Student: The surface this antibody Fv covers is a patch of strands and loops, with acidic, basic and hydrophobic side chains, on a lipoyl-binding domain-containing protein from Candidatus Bipolaricaulota.

The target sequence is: MMDIVVPDLGEVGEVKLVRWLVAAGEEVEAGEAVAEVEAEKAVFVVEAPVAGVFDRIIVGPGGITRPGEAIARLRAG

The starting design is: VH: QVQLVQSGAEVKKPGASVKVSCKAFGYIFTNYGIHWVRQAPGQGLEWVGWITRKSGRTNYAQKFQGRVTMTRDTSISTAYMELSRLRSDDTAVYYCARSHQPTGEPGIWGQGTMVTVSS VL: DIQMTQSPSSVSASVGDRVTIACRASESVYFFLNWYQQRPGKAPQLLIYAATTLESGVPSRFSGSGSGTDFTLTINSLQPEDFATYYCQQQDVDHSTFGGGTKLEIK

Predicted structure:
Amino acid sequence: MMDIVVPDLGEVGEVKLVRWLVAAGEEVEAGEAVAEVEAEKAVFVVEAPVAGVFDRIIVGPGGITRPGEAIARLRAG
Amino acid sequence: QVQLVQSGAEVKKPGASVKVSCKAFGYIFTNYGIHWVRQAPGQGLEWVGWITRKSGRTNYAQKFQGRVTMTRDTSISTAYMELSRLRSDDTAVYYCARSHQPTGEPGIWGQGTMVTVSS
Amino acid sequence: DIQMTQSPSSVSASVGDRVTIACRASESVYFFLNWYQQRPGKAPQLLIYAATTLESGVPSRFSGSGSGTDFTLTINSLQPEDFATYYCQQQDVDHSTFGGGTKLEIK
């Protein structure tokens, strides 16, 4: 079990999770975009770090989070 | 508008098979998985299984293992559920439903297909 | 498998009433509990997901609460279109289980 985290976005302190692009139980590939986060006026994608099964979310749509924090769990495969 | 349209009602004899179709409109078919859920007359909802968006991997409820096959044809945005060795207690309305993102539960549902199994 | 128990199995109420429906899971499902509405002769519709989050287009008179094993759906100021059967449902990556349903009838 592995965490999907918000990447380092430079001098960004808080981001808002805008939407999820994948549902629990679906397979994802390494580098696949799984969520969009918004920092200030820009939208960034969050990618799966490795291939696996998208297990569950930690942060829901509209949730506030930070770079380096986990937003979902991935069952690496 | 997102819509799932299912094939028409079926009447079958015990021992036969049925294949129900579910055609998707208004969204990118391969971005979402498909669930199948049934409801016997006057009864509650019973999950049959689902098929994943990308590889088409399937998970079936234990009760249906060995009798159900879920497939899809992505070129026509259509999912299928085939149930074999039918018996009278398989009489039900069978629904398809698109997976809800991000939590994976049945989201938008088709209109249902009545399958009647009688001798 | 996780069993989902709903109570009551039916309830009679009047337009304008506040109605509460309970759902209990046989083991913890954390907050991964959903509610569906099914009007007679119609397909079910997702009402609430993740215990408390209203699906898009669902009126604010609906609310969900709870976590772990005990969950509640509340309808404030009941409307004529709310007379339906309500199902709770848990979802995980491998399996899904519905509760037995609660039929909400007009008094």

How are replacements judged?

Tutor: Structures and outcomes alike come from computation, with no assay behind them. Each trial is compared with the best design so far, called the reference. Numbering is sequential along each chain, not an antibody scheme. Binder residues carry VH or VL, and all others are the target's.

Student: The first trial is VH G33→K + VL F32→V. The glycine's backbone hydrogen-bonds to E26, and the phenylalanine rests against R56. What does this do to binding?

Tutor: It greatly impairs predicted binding, and no reliable pose emerges. Lysine may crowd E26 and valine may fall short of R56, but their effects cannot be separated.

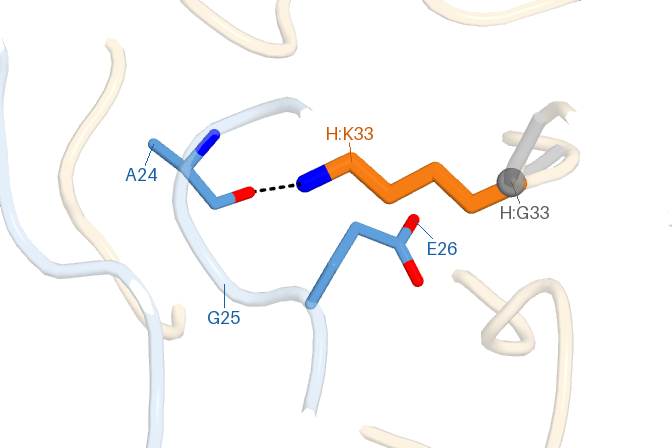
VH G33→K is shown near A24, G25 and E26, with the old residue gray, the new one orange and the target's residues blue. Each close-up shows one of several predicted models, with close polar atoms joined by dashes; some don't hold up in repeat predictions, and the text doesn't count them.

Student: Would VH G33→S + VH R57→K be preferred over the reference? Besides that glycine, it replaces an arginine that bonds to the G25 backbone and forms a salt bridge with E27.

Tutor: No, the reference is predicted to bind far better, and the variant cannot be placed with confidence. Perhaps even serine is too large there, or lysine cannot reproduce arginine's spread of hydrogen bonds.

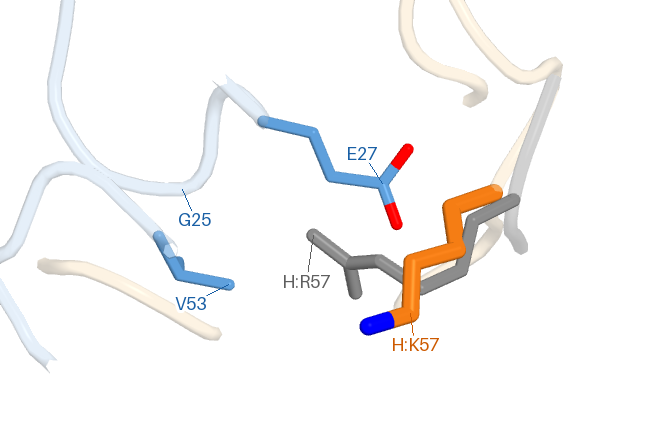
VH R57→K is shown with target G25, E27 and V53.

Student: VH Q101 lies along L21, V22 and A23, bonding to the L21 backbone, while VL V93 touches A24, G25 and D55. Does VH Q101→L + VL V93→Y reduce the binder's hold?

Tutor: No, the modelled hold becomes firmer, and both enter the reference. Leucine keeps the same neighbors without the hydrogen bond. Tyrosine contacts G25, V53, D55 and R75, with a backbone-to-backbone bond to G25. Its broader coverage may help, as may leucine's fit to a hydrophobic stretch.

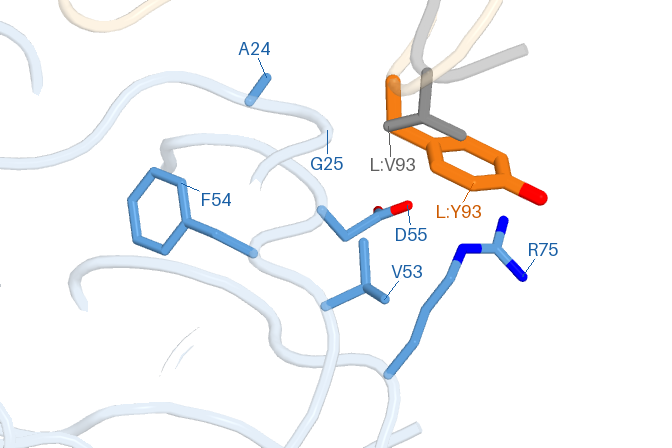
VL V93→Y is shown with target G25, V53, D55 and R75.

Student: Can VH T52→R + VH K54→Y be regarded as beneficial? The threonine only grazes G25 and E26, and the lysine pairs with E32.

Tutor: No, it is predicted to make little difference, so the reference stays. Arginine bonds to the G25 backbone and meets V53, while tyrosine lies along E27 to E29 and bonds to E32. The pose shifts, gaining bonds to E27 and E26 but losing those from the VH G33 and VH R53 backbones to E26. Gains and losses plausibly cancel.

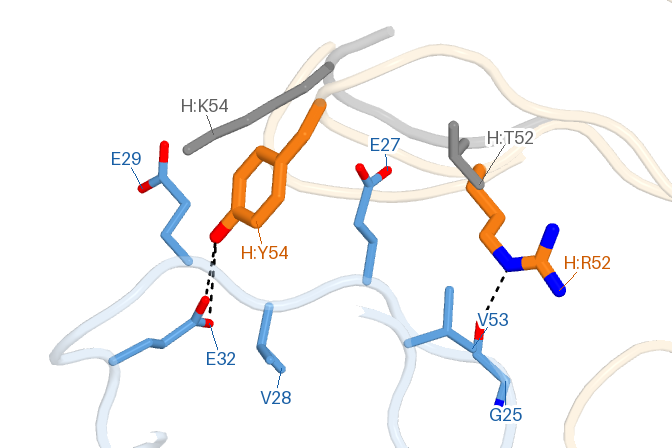
VH T52→R + VH K54→Y is shown near target G25, E27, E32 and V53, with the old binder laid onto the new pose.

Student: VH G104 brushes A23 and A24, and VL F31 sits against I57. Does VH G104→R + VL F31→Y weaken the interaction?

Tutor: Yes, the computed interaction weakens sharply, leaving no trustworthy pose. Arginine may not fit where glycine sits, though the tyrosine's hydroxyl could also contribute.

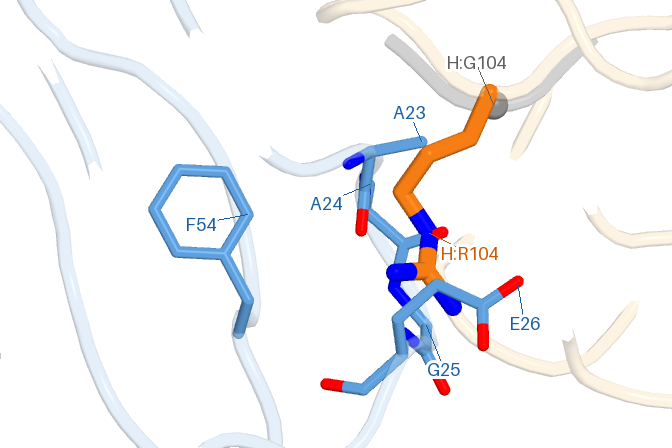
VH G104→R is shown near target A23 to E26 and F54, with the variant laid onto the earlier design's pose.

Student: VH W50 covers G25 and E26. VH P102 nestles against W20 and I57 and shares a backbone bond with A24. Explain what VH W50→N + VH P102→V does.

Tutor: It is expected to impair binding severely, and the binder's placement becomes uncertain. Losing a broad aromatic face, proline's restraint on the loop, or both could account for that.

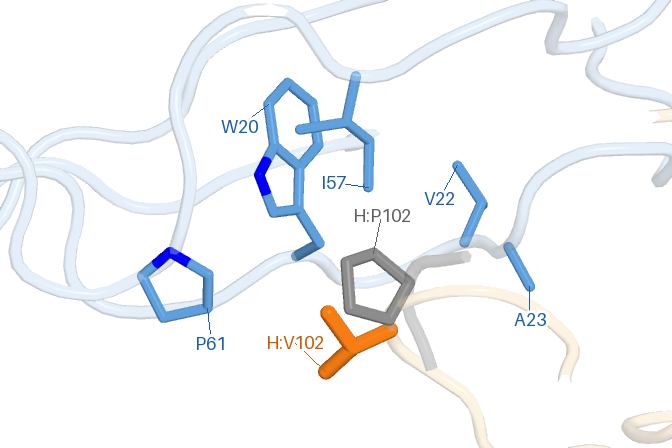
VH P102→V is shown with target W20, V22, A23, I57 and P61.

Student: Would VL Y93→K be preferred? It replaces the ring lying against G25, V53, D55 and R75.

Tutor: No, the reference binds better in the prediction. Lysine still reaches D55 and R75 but loses G25 and V53. Reduced packing and a positive charge beside R75 are the likely costs.

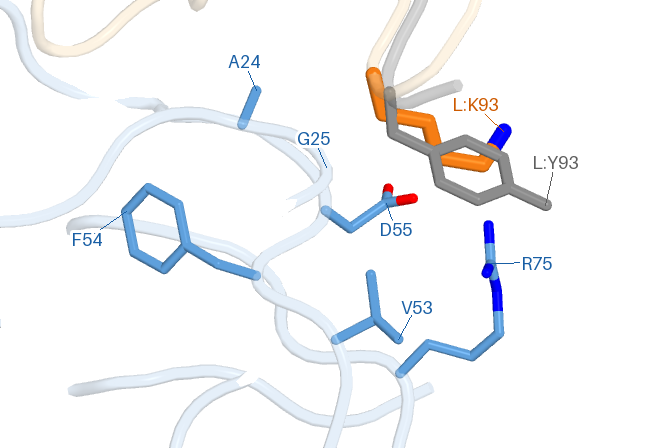
VL Y93→K is shown with target G25, V53, D55 and R75.

Student: Does VH W50→Y + VL Y93→E loosen the hold? It changes that same tyrosine and the tryptophan over G25 and E26.

Tutor: Yes, the predicted hold is reduced. VH Y50 touches and hydrogen-bonds to E26 but leaves G25, while VL E93 sits near the similarly charged D55. With D55 and R75 both nearby, either charge at VL 93 may meet repulsion, although VH Y50 could share the blame.

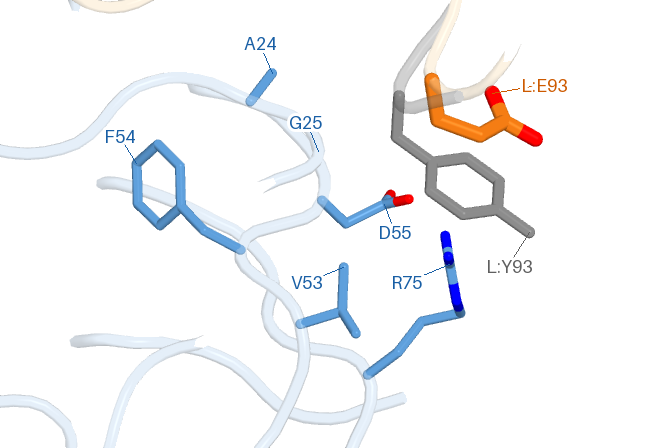
VL Y93→E is shown with target G25, V53, D55 and R75.

Student: VL F32 now leans on R56 and I57. Is VL F32→D beneficial?

Tutor: Yes, it is predicted to be, and it joins the reference. Aspartate contacts A24, R56 and I57, forming a salt bridge with R56 and a hydrogen bond to the I57 backbone. These polar partners probably suit a carboxylate better than a ring. The pose also shifts: VH T52 and VH S55 gain bonds to E27, while VH G33 and VH R53 lose their backbone bonds to E26.

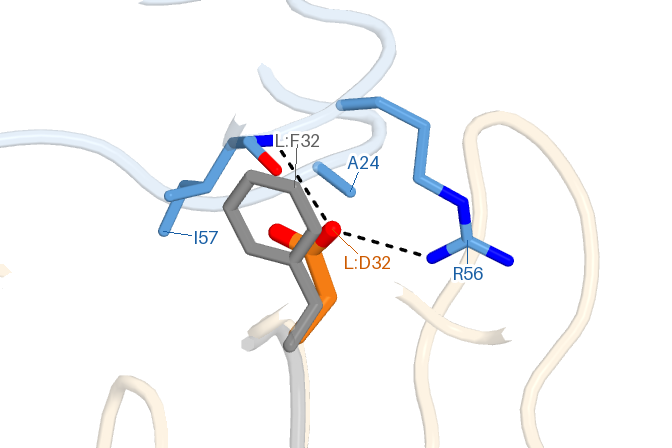
VL F32→D is shown near target A24, R56 and I57, with the old binder laid onto the new pose.

Student: VL Y30 rests on R56 and R73, hydrogen-bonding to the latter, and VL T53 just reaches P61. Does VL Y30→W + VL T53→S weaken the interaction?

Tutor: No, the modelled interaction is essentially unaffected, and the reference stays. Tryptophan lies against R56 and I58, and serine still skims P61. The R73 bond goes, as do the VL D32 salt bridge and VL Q91 backbone bond to R56. The contacts do not readily explain why this costs so little.

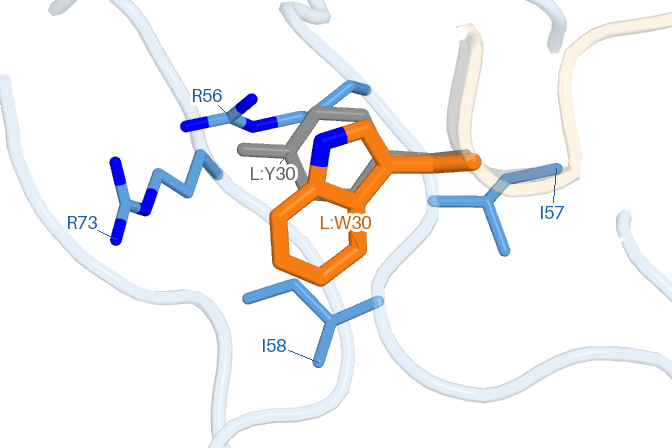
VL Y30→W is shown with target R56, I57, I58 and R73.

Student: Starting from those same contacts, would VL Y30→R + VL T53→S be preferred?

Tutor: No, the reference is expected to bind far better. Arginine sits close to R56, serine has no stable contact, and the shifted VH trades bonds to E27 for bonds to E26. The previous trial has the same serine, which implicates the arginine, probably through charge repulsion.

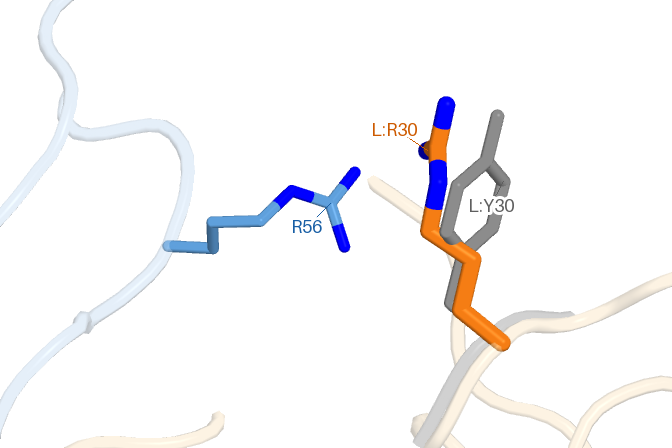
VL Y30→R is shown near target R56, with the old binder laid onto the new pose.

Student: In the reference, VL F31 spans I57 to G60, and VL Y93 rests on R75. Does VL F31→L + VL Y93→R reduce the hold?

Tutor: Yes, the computed hold is reduced. Leucine makes no lasting contact, and arginine pairs with D55 but lies near R75. VH again moves from E27 toward E26. Lost aromatic packing and repulsion may outweigh the new salt bridge.

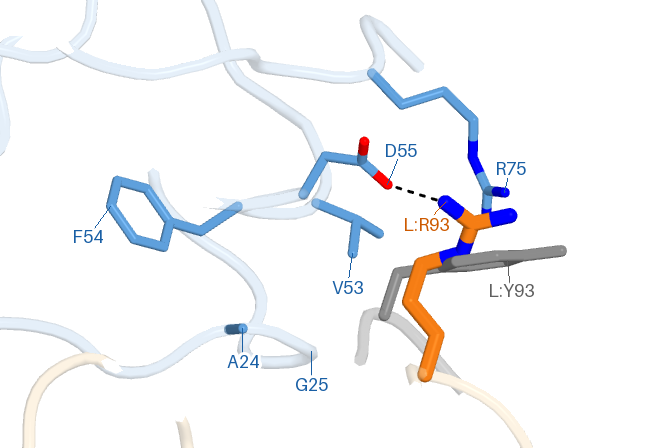
VL Y93→R is shown with target G25, V53, D55 and R75.

Student: VL D92 has only glancing contact with A24, G25 and R56. Can VL D92→L be considered beneficial?

Tutor: No, it is predicted to be strongly detrimental. Leucine finds no consistent partner, and the pose shifts, costing VH bonds to E27. The aspartate's slight contacts do not explain so large an effect; it may support the loop or supply favorable charge near R56.

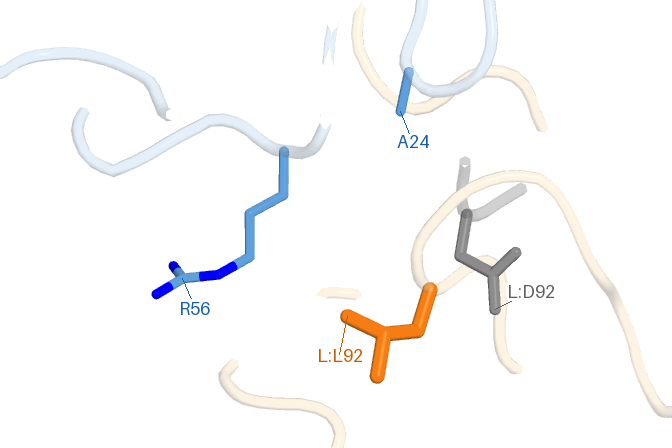
VL D92→L is shown with target A24 and R56.

Student: VH S99 hydrogen-bonds to E26. VL Q91 bonds to the A24 backbone and, through its own backbone, to R56. Does VH S99→T + VL Q91→L weaken the interaction?

Tutor: Yes, it weakens the modelled interaction. Threonine keeps the E26 bond and adds packing, whereas leucine merely brushes A24. Losing the glutamine's bonds seems the likelier cause, though neither replacement is tested alone.

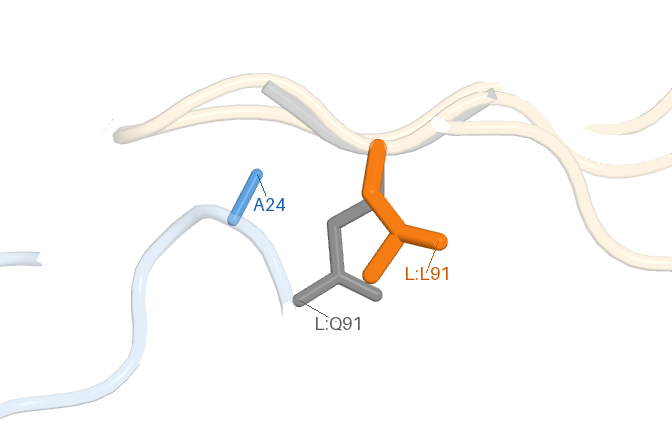
VL Q91→L is shown with target A24.

Student: VH T103 has no persistent target contact in the reference, and VL T53 skims P61. What does VH T103→A + VL T53→S do to binding?

Tutor: It enhances predicted binding, and both are kept. Alanine lightly touches L21, and serine still grazes P61. Such faint contacts do not explain the gain, and neither replacement can take sole credit.

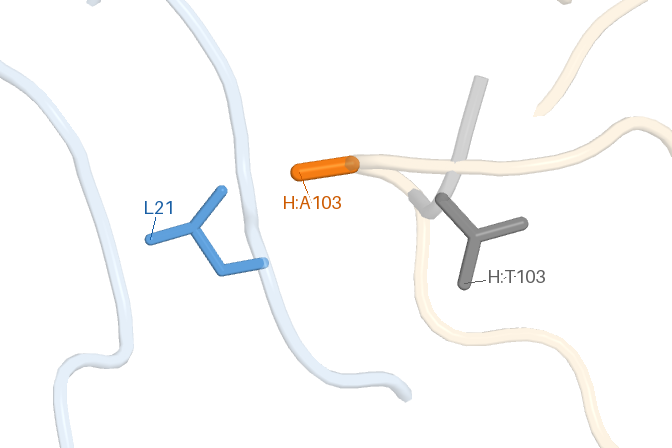
VH T103→A is shown with target L21.

Student: Which design is best overall?

Tutor: The one carrying VH Q101→L + VH T103→A + VL F32→D + VL T53→S + VL V93→Y. It is predicted to bind far better than the start, with a confidently modelled interface.

Its sequence is: VH: QVQLVQSGAEVKKPGASVKVSCKAFGYIFTNYGIHWVRQAPGQGLEWVGWITRKSGRTNYAQKFQGRVTMTRDTSISTAYMELSRLRSDDTAVYYCARSHLPAGEPGIWGQGTMVTVSS VL: DIQMTQSPSSVSASVGDRVTIACRASESVYFDLNWYQQRPGKAPQLLIYAATSLESGVPSRFSGSGSGTDFTLTINSLQPEDFATYYCQQQDYDHSTFGGGTKLEIK

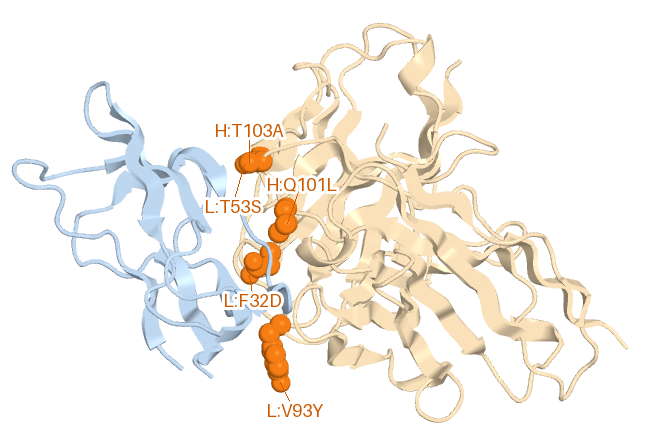
The whole final complex is shown with the target pale blue, the binder pale orange and the side chains that differ from the start as orange spheres.

Student: What does this target want from a binder?

Tutor: The predictions favor hydrogen-bond donors and positive charge facing E26, E27 and E32, supplied by VH T52 to VH S55 and by VH S99. Nearby, VH W50 covers G25 and E26, VH R57 bonds to the G25 backbone, and VH P102 fits against hydrophobic W20, L21 and V22.

Around R56 they favor aspartate at VL 32 and VL 92, each supported by a lone replacement, along with polar VL Q91. Aromatic rings appear to suit VL 30 beside R56, VL 31 along I57 to G60, and VL 93 against R75.

They disfavor positive charge at VL 30, charged residues at VL 93 and leucine at VL 92. Less certainly, since the evidence comes from paired replacements, they argue against enlarging VH G33 or VH G104 and against giving up VH W50, VH R57 or VH P102.